# Shaping an antibody against a bacterial dehydratase

The target is a putative pterin-4-alpha-carbinolamine dehydratase from bacteria.

Target sequence: MGRPGEGDGQEDAVARGLGAHDPALVPAVSQLEDTEITAELARTPGWKRSGQAIERLYRFRDFQEAMVFVNWVAAIAERANHHPDVTIRYNEVTISVWTHSDGGLTAKDFTLARWIDAL

Starting antibody Fv, with VH and VL each numbered sequentially: VH: EVQLVESGGGLVQPGGSLRLSCAASGFIFEASKMNWVRQAPGKGLEWVGEIRNILDSYTTHYAESVKGRFTISRDDSKNSLYLQMNSLKTEDTAVYYCARSRSFDGEVGGSRRALDPWGQGTTVTVSS VL: DIVMTQTPLSLSVTPGQPASISCKSSQSLVDSYGDTDLNWVLQKPGQSPQRLIYEVSNRSSGVPDRFSGSGSGTDFTLKISRVEAEDVGVYYCMQGYTLITFGQGTKLEIK

The predicted pose of the binder on its target:
């Protein structure tokens, strides 16, 4: 069964753009450059780059608190239409975020990271 | 930037009603518990009440001094917290603050913080 | 309701000298995980309150290390090792163990 893609209309417009021939239609969404990633990581303490993704480990008091956290992460991800990889090891939760459709990191990944940290 | 901004304060006569609002930004409002705290002129801080999140069925709790007269509500779609104040008394004259309580303790950056942040406050004066 | 009692209610301190504020709760603030929900809040003149110390001894971001919190169970202390002019204001202890209650506040002034 297919699932909704990670992209939205904004990413689709960027992916189809072959150049900036119309200034009114220049989209801002694309893979971030290394300097941009460094700047975004400075604004998201606790997250680190791991391969094509950024990730963070959270540790909770018990399994129940970890699962409550994961369910709020799920709600945020659905609202954002952007989904992380979630690994649950009892009271430890690792969140890993990247943009599969772009093969790397985008502004959406850091936006999601900041909202998760705001829980 | 995490921010809370109160509004709706003003002058009202005893027995009147007033509705305060608190606009939130920079955090996951729908996952948070929210509080009202007041400070009468020259006095200390007094907790007014709380409203919990949807997972706790938006349960509310109130200080005895306002129970039955004040109602806390929230609109998660608007990131807004409200305080409906009815049957106002001169003793309700105060600066009213909204403040967030978090639902989680975490190892890093997510530790439970009973009230953080606080808004700038809105002044309610109940006087004839 | 948990009653929070602060002493003293007023302090006048020479700059550079230490200050100490006591806070006592009417019941234990220790939860089933062994954590203690006792916080300190500072309200500087003309400003809204801001959290200073959470969970007994943890300083909020930007709080100088001359501030320290300690205590257990029902007895808690906030200490300032060297008071500076910017430390003036009213200090409140606050429990969040069951609902929320504040102490009466301690006004800190510079001599």
């Amino acid at each position: 069964m297919g699932r909704p893609g990670e992209g939205d209309g904004q990413e689709d417009a960027v992916a189809r753009g072959l150049g900036a021939h119309d200034p009114a239609l220049v989209p801002a969404v694309s893979q971030l450059e290394d300097t941009e990633i460094t700047a975004e990581l400075a604004r998201t303490p606790g997250w680190k780059r791991s391969g094509q993704a950024i990730e963070r480990l959270y540790r909770f008091r018990d399994f129940q608190e970890a699962m409550v956290f994961v369910n709020w992460v799920a709600a945020i991800a659905e609202r954002a239409n952007h989904h992380p990889d979630v690994t649950i090891r009892y009271n430890e939760v690792t969140i890993s975020v990247w943009t599969h459709s772009d093969g790397g990191l985008t502004a959406k990944d850091f936006t999601l990271a900041r909202w998760i940290d705001a829980l | 930037e995490v921010q809370l901004v109160e509004s709706g304060g003003g002058l009202v006569q005893p027995g009147g009603s007033l509705r305060l609002s608190c606009a939130a930004s920079g955090f996951i409002f729908e996952a948070s518990k929210m509080n009202w705290v007041r400070q009468a002129p020259g006095k200390g801080l007094e907790w007014v009440g709380e409203i919990r999140n949807i997972l706790d069925s938006y349960t509310t709790h109130y200080a005895e001094s306002v129970k039955g007269r004040f109602t806390i509500s929230r609109d998660d779609s608007k990131n807004s917290l409200y305080l409906q104040m009815n049957s106002l008394k001169t003793e309700d004259t105060a600066v009213y603050y909204c403040a967030r309580s978090r639902s989680f303790d975490g190892e890093v950056g997510g530790s439970r913080r009973a009230l953080d942040p606080w808004g700038q406050g809105t002044t309610v004066t109940v006087s004839s | 309701d948990i009653v929070m009692t602060q002493t003293p209610l007023s302090l006048s301190v020479t700059p550079g000298q230490p200050a100490s504020i006591s806070c006592k709760s009417s019941q234990s603030l220790v939860d089933s995980y062994g954590d203690t929900d006792l916080n300190w809040v500072l309200q500087k003149p003309g400003q809204s309150p801001q959290r200073l110390i959470y969970e007994v001894s943890n300083r909020s971001s930007g709080v100088p290390d001359r501030f320290s919190g300690s205590g257990s169970g029902t007895d808690f202390t906030l200490k300032i090792s060297r008071v500076e002019a910017e430390d003036v204001g009213v200090y409140y202890c606050m429990q969040g163990y069951t609902l929320i209650t504040f102490g009466q506040g301690t006004k800190l002034e510079i001599k």

Every structure and binding effect here is predicted by a computer model rather than measured.

## CDR-H2 and the hydrophobic patch

The first variant is VH N53Y/L55I. In the starting design, VH Leu55 rests against the target's Trp72, which VH Asn53 only grazes. The pair is predicted to weaken binding, so the start remains the current lead. The model cannot place this variant reliably, leaving no contacts to show which substitution is responsible.

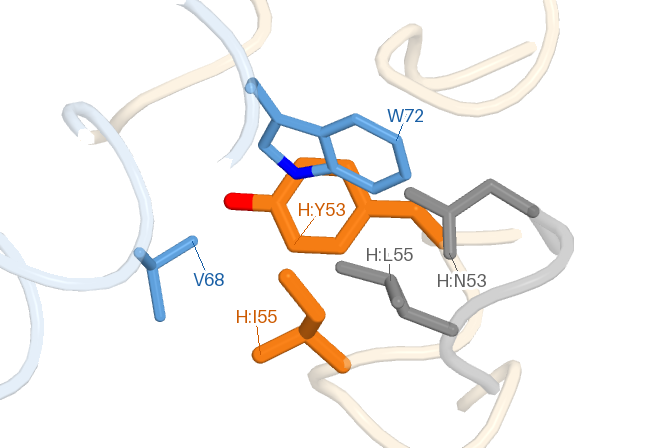
VH N53Y/L55I beside target Val68 and Trp72, with old side chains in gray, new ones in orange and target residues in blue. These views use one predicted model apiece and draw its polar contacts as dashes; the discussion ignores those that don't recur across predictions.

VH F104P replaces a CDR-H3 ring nestled among target Val68, Phe69, Trp72 and Leu119. Predicted affinity decreases sharply, and no dependable pose emerges. Proline probably covers too little of this hydrophobic patch, and its constrained backbone may also distort the loop.

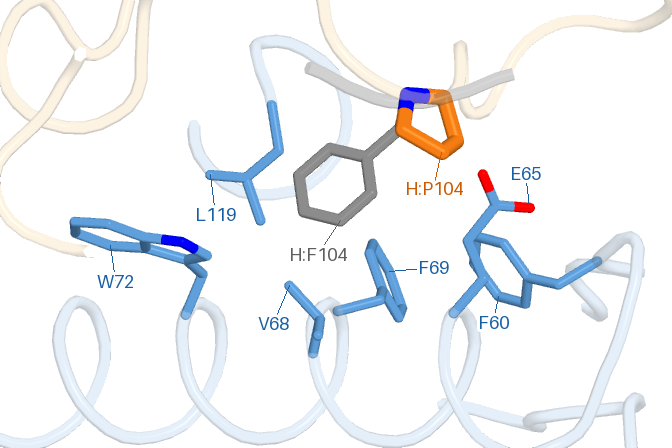
VH F104P overlaid on the earlier pose, among target Val68, Phe69, Trp72 and Leu119.

VH L55H/E107D changes the leucine on target Trp72 and a glutamate lying against target Arg59. The variant ranks about the same and is not kept. VH His55 now touches target Val68, while VH Asp107 makes a backbone hydrogen bond to target Arg56. The new contacts may simply offset the lost ones.

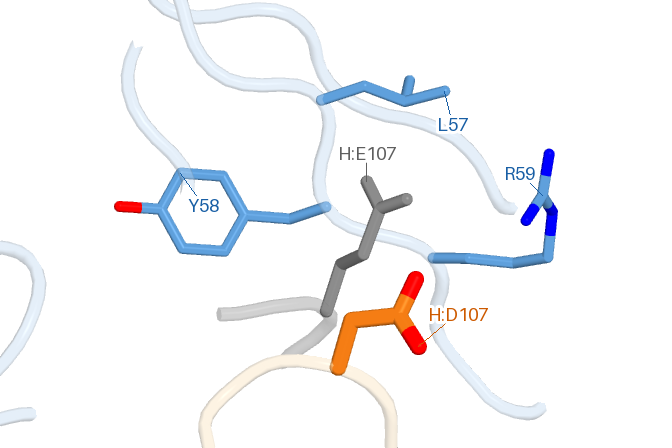
VH E107D near target Leu57, Tyr58 and Arg59, with the old binder superimposed on the new pose.

## CDR-L1 and CDR-H3

VL Y33V removes a tyrosine that leans on target Arg61 and hydrogen-bonds to target Asp62. The predicted effect is negative. The resulting pose is uncertain, but valine has neither a hydroxyl nor a long, flat side chain, so it is unlikely to preserve either interaction.

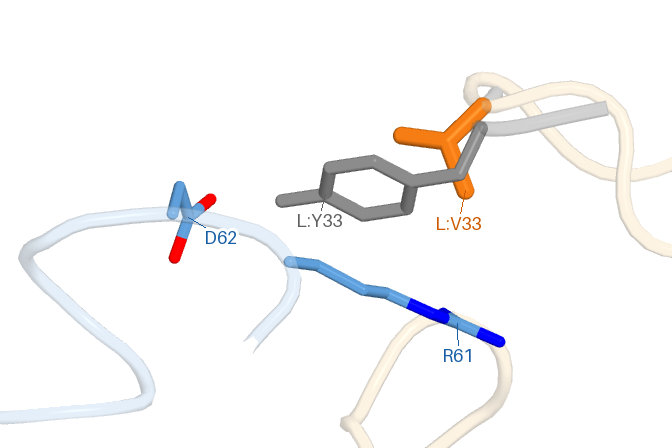
VL Y33V overlaid on the earlier pose, next to target Arg61 and Asp62.

In VH R100T/G109E, both original residues make only glancing contact: the arginine with target Ala118, the glycine with target Arg56. This variant ranks far worse and has no reliable placement. Such light contacts do not explain so large a drop, though the shift toward negative charge or a change in loop shape could contribute.

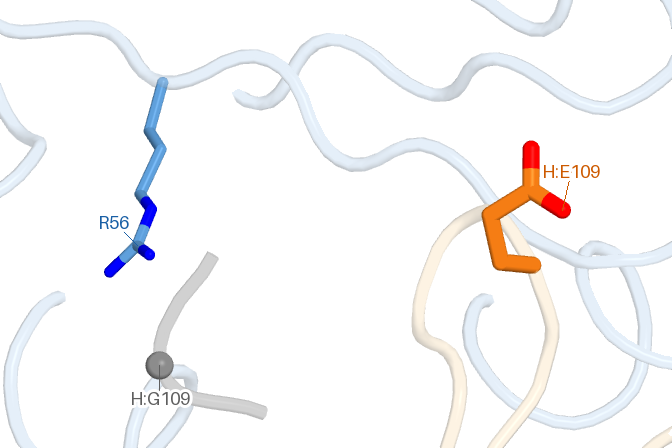
VH G109E overlaid on the earlier pose, beside target Arg56.

VH F104M/G106T changes the ring on the hydrophobic patch along with a glycine that brushes target Arg59. Predicted affinity decreases, with the binding geometry left unresolved. Flexible methionine may fill the patch less well than an aromatic ring, but threonine could also restrict a turn that needs glycine.

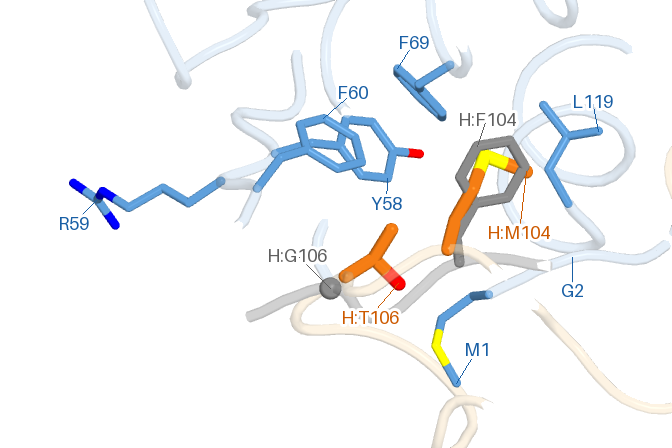
VH F104M/G106T with target residues including Tyr58, Arg59, Phe60, Phe69 and Leu119.

Next comes VH F27I/D105P. The phenylalanine, in CDR-H1, skims target Trp115 and Ala118, while the aspartate lies against target Arg61 and forms a salt bridge with it. The variant ranks worse and yields no trustworthy pose. Losing the salt bridge is a plausible cause, although the two substitutions cannot be separated.

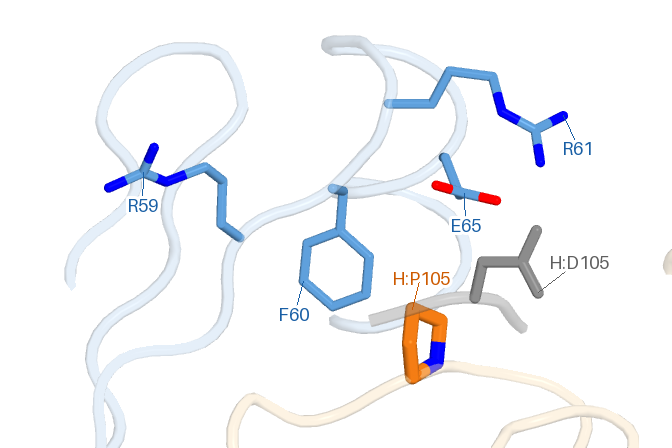
VH D105P near target Arg59, Phe60, Arg61 and Glu65.

VH D105R alters that same partner of target Arg61 on its own. It is predicted to weaken binding greatly. No clear pose is available, but the likely problem is that a positive side chain now faces a positive arginine. Both substitutions tried here remove the acid, consistent with the salt bridge mattering.

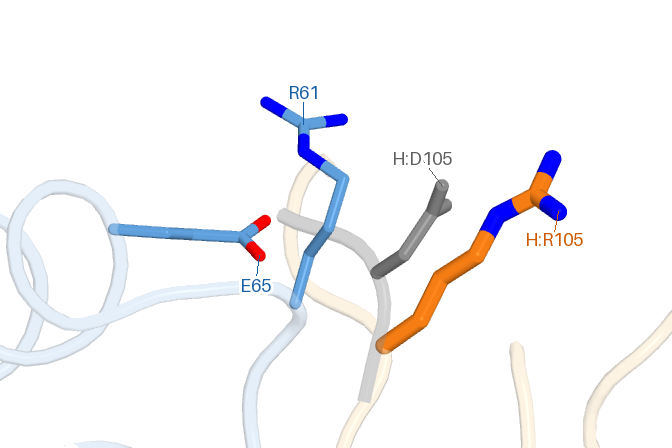
VH D105R with target Arg61 and Glu65.

## Around Trp72 and the target's C-terminus

VH N53I/R102I replaces the asparagine at the edge of target Trp72 and an arginine that hydrogen-bonds to the backbone of target Asp117. The predicted effect is strongly negative, and the model settles on no convincing arrangement. An isoleucine side chain cannot donate that hydrogen bond. Still, both variants that change VH Asn53 rank lower, so the asparagine may matter too.

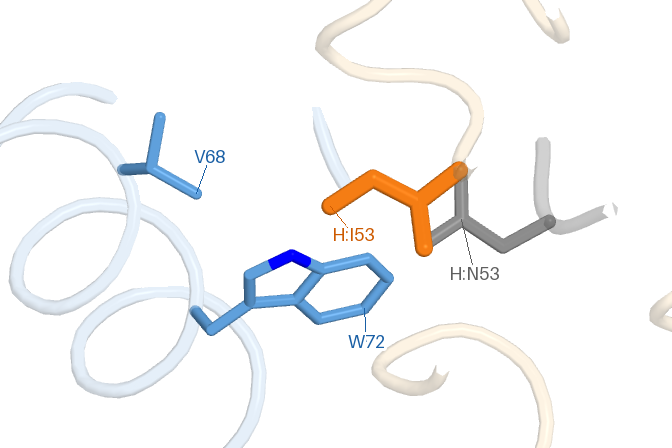
VH N53I beside target Val68 and Trp72.

VH F27G/A31Q changes the phenylalanine that lightly touches target Trp115 and Ala118, and an alanine set against target Trp72. It ranks far worse, with no pose firm enough to interpret. Glutamine may be too large for the alanine's space, or removing the phenylalanine ring may leave CDR-H1 poorly supported.

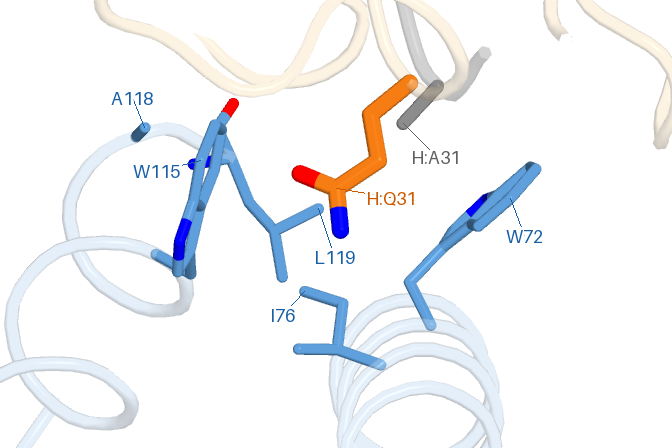
VH A31Q overlaid on the earlier pose, with target Trp72, Ile76, Trp115, Ala118 and Leu119.

VH I28V trims one carbon from a side chain contacting target Ile76, Trp115 and Leu119. Predicted affinity increases, and this variant becomes the current lead. Valine touches the same residues, so the contacts do not explain the gain. The smaller branched side chain may just fit more comfortably.

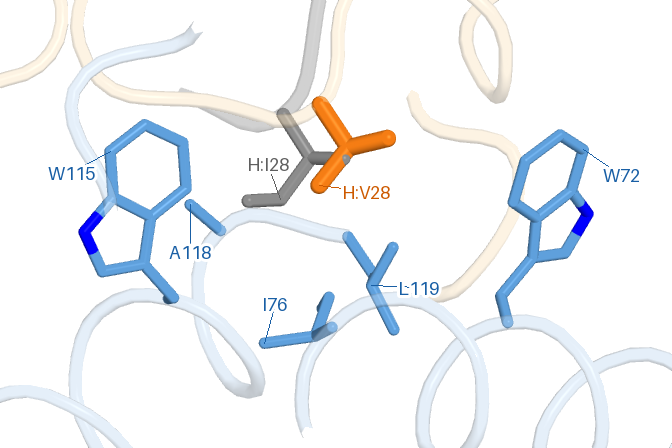
VH I28V against target Ile76, Trp115 and Leu119.

## The target's arginines and neighboring aromatics

In the current lead, VL Asp35 forms a salt bridge with target Arg61, and VL D35Y exchanges it for a neutral ring. The substitution is predicted to weaken binding and is dropped. Tyrosine still lies against the arginine but cannot pair with its charge, suggesting that charge counts for more than bulk here.

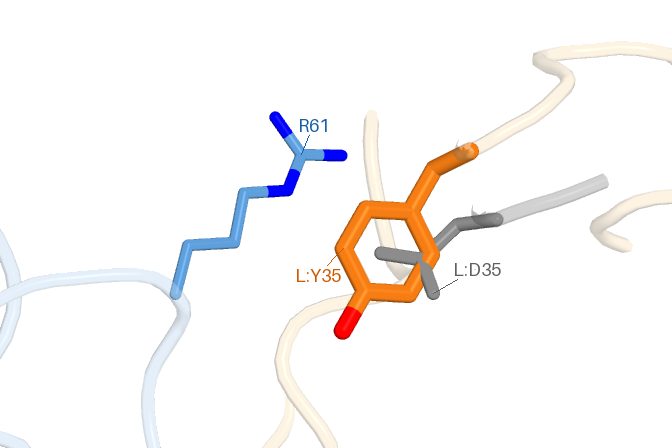
VL D35Y next to target Arg61.

VH L55D/G109F changes the leucine on target Trp72 and a glycine that has no lasting target contact in the current lead. The variant ranks far better, and both substitutions are carried forward with VH I28V.

VH Asp55 stays against target Trp72 and adds a hydrogen bond to it, while VH Phe109 reaches target Tyr58, Phe69 and Leu119. In exchange, VH Arg100 loses a hydrogen bond to the backbone of target Ala118, and VH Phe104 leaves target Trp72. The new ring probably buries hydrophobic surface that the earlier glutamate would suit poorly, but neither substitution can take sole credit.

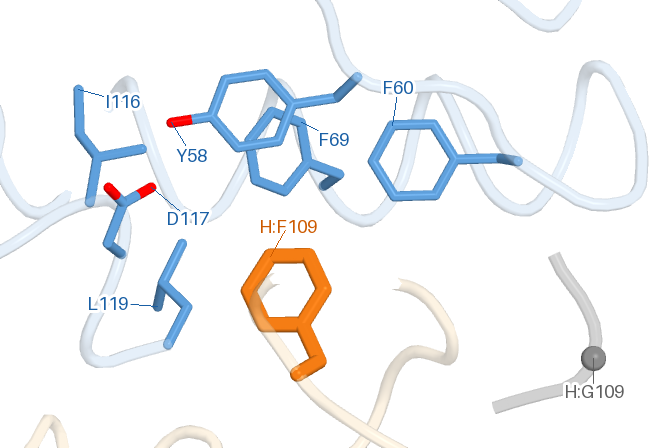
VH G109F among target Tyr58, Phe60, Phe69 and Leu119, with the old binder superimposed on the new pose.

VH V108N/VL D31Q replaces a valine resting on target Arg56 and Asp117, and an aspartate salt-bridged to target Arg61. Predicted affinity decreases steeply, so the current lead stands. VH Asn108 only grazes target Arg59, and VL Gln31 makes no stable contact.

The interface also shifts elsewhere. VH Asp55 and Phe109 lose their packing against target Trp72 and Leu119, respectively, and VH Arg102 trades its hydrogen bond to that leucine's backbone for packing. VH Phe104 regains target Trp72, and VH Asp105 gains a backbone hydrogen bond with target Arg61, but these apparently fail to compensate.

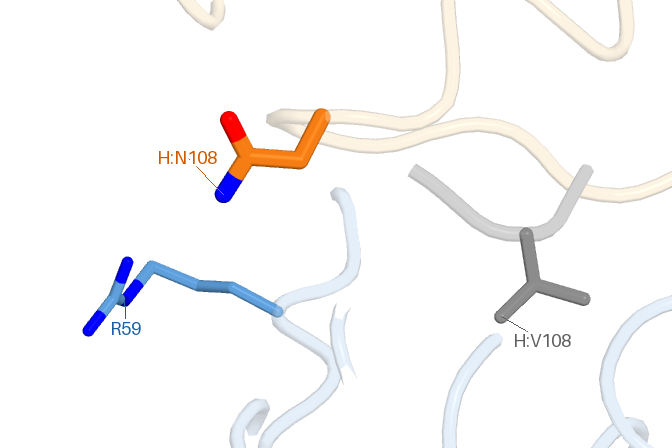
VH V108N near target Arg59, with the old binder superimposed on the new pose.

VH F104W/VL I100R enlarges the ring that now sits on target Phe60, Val68 and Phe69, and changes a CDR-L3 isoleucine with no persistent target contact. The pair is predicted to strengthen binding and is kept. VH Trp104 retains those neighbors and also reaches target Trp72 and Leu119, while VL Arg100 stays unengaged. The broader ring is the likelier explanation, though an indirect contribution from the arginine cannot be excluded.

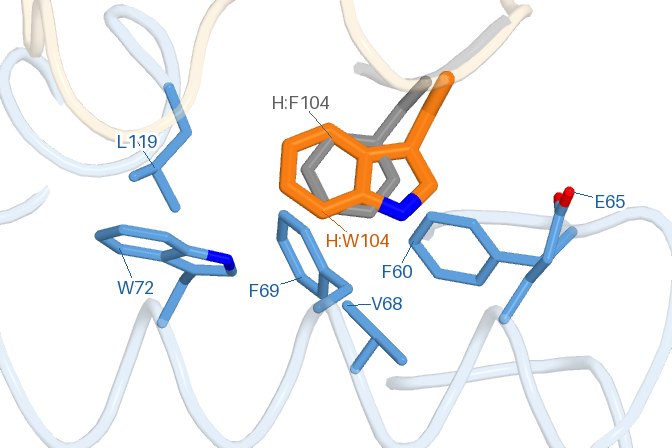
VH F104W among target Phe60, Val68, Phe69, Trp72 and Leu119.

## The whole interface

The best design combines VH I28V/L55D/F104W/G109F with VL I100R. It ranks far better than the start, and its interface is modelled with confidence.

Final sequence: VH: EVQLVESGGGLVQPGGSLRLSCAASGFVFEASKMNWVRQAPGKGLEWVGEIRNIDDSYTTHYAESVKGRFTISRDDSKNSLYLQMNSLKTEDTAVYYCARSRSWDGEVFGSRRALDPWGQGTTVTVSS VL: DIVMTQTPLSLSVTPGQPASISCKSSQSLVDSYGDTDLNWVLQKPGQSPQRLIYEVSNRSSGVPDRFSGSGSGTDFTLKISRVEAEDVGVYYCMQGYTLRTFGQGTKLEIK

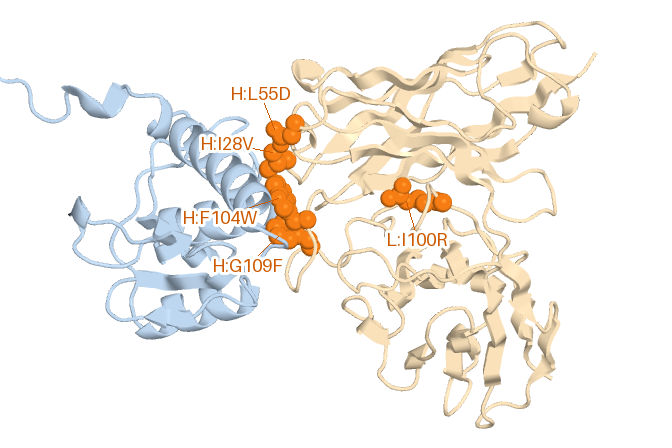
The final complex, with the target in pale blue, the binder in pale orange and side chains that differ from the start as orange spheres.

The predictions favor aromatic rings at VH 104 and 109, covering the hydrophobic surface around target Phe69 and Leu119. Compact nonpolar residues flank them: valine at VH 28 and 108, and alanine at VH 31. Target Trp72 also receives packing from VH Ile54, a hydrogen bond from VH Asp55, and contact from VH Glu30, which pairs with target Arg79.

Around target Arg61, the model prefers acids at VH 105, VL 31 and VL 35, together with the ring of VL Tyr33. VH Glu107 and Arg112 add salt bridges to target Arg56 and Glu65, respectively, while VH Arg102 hydrogen-bonds to the target's C-terminal backbone.

The clearest things to avoid are proline at VH 104, valine at VL 33, and removing or reversing the negative charge beside target Arg61. The evidence for preserving VH Phe27, Ala31, Asn53, Arg100, Arg102, Gly106 and Val108, and VL Asp31, comes only from paired substitutions, so their individual importance is less certain.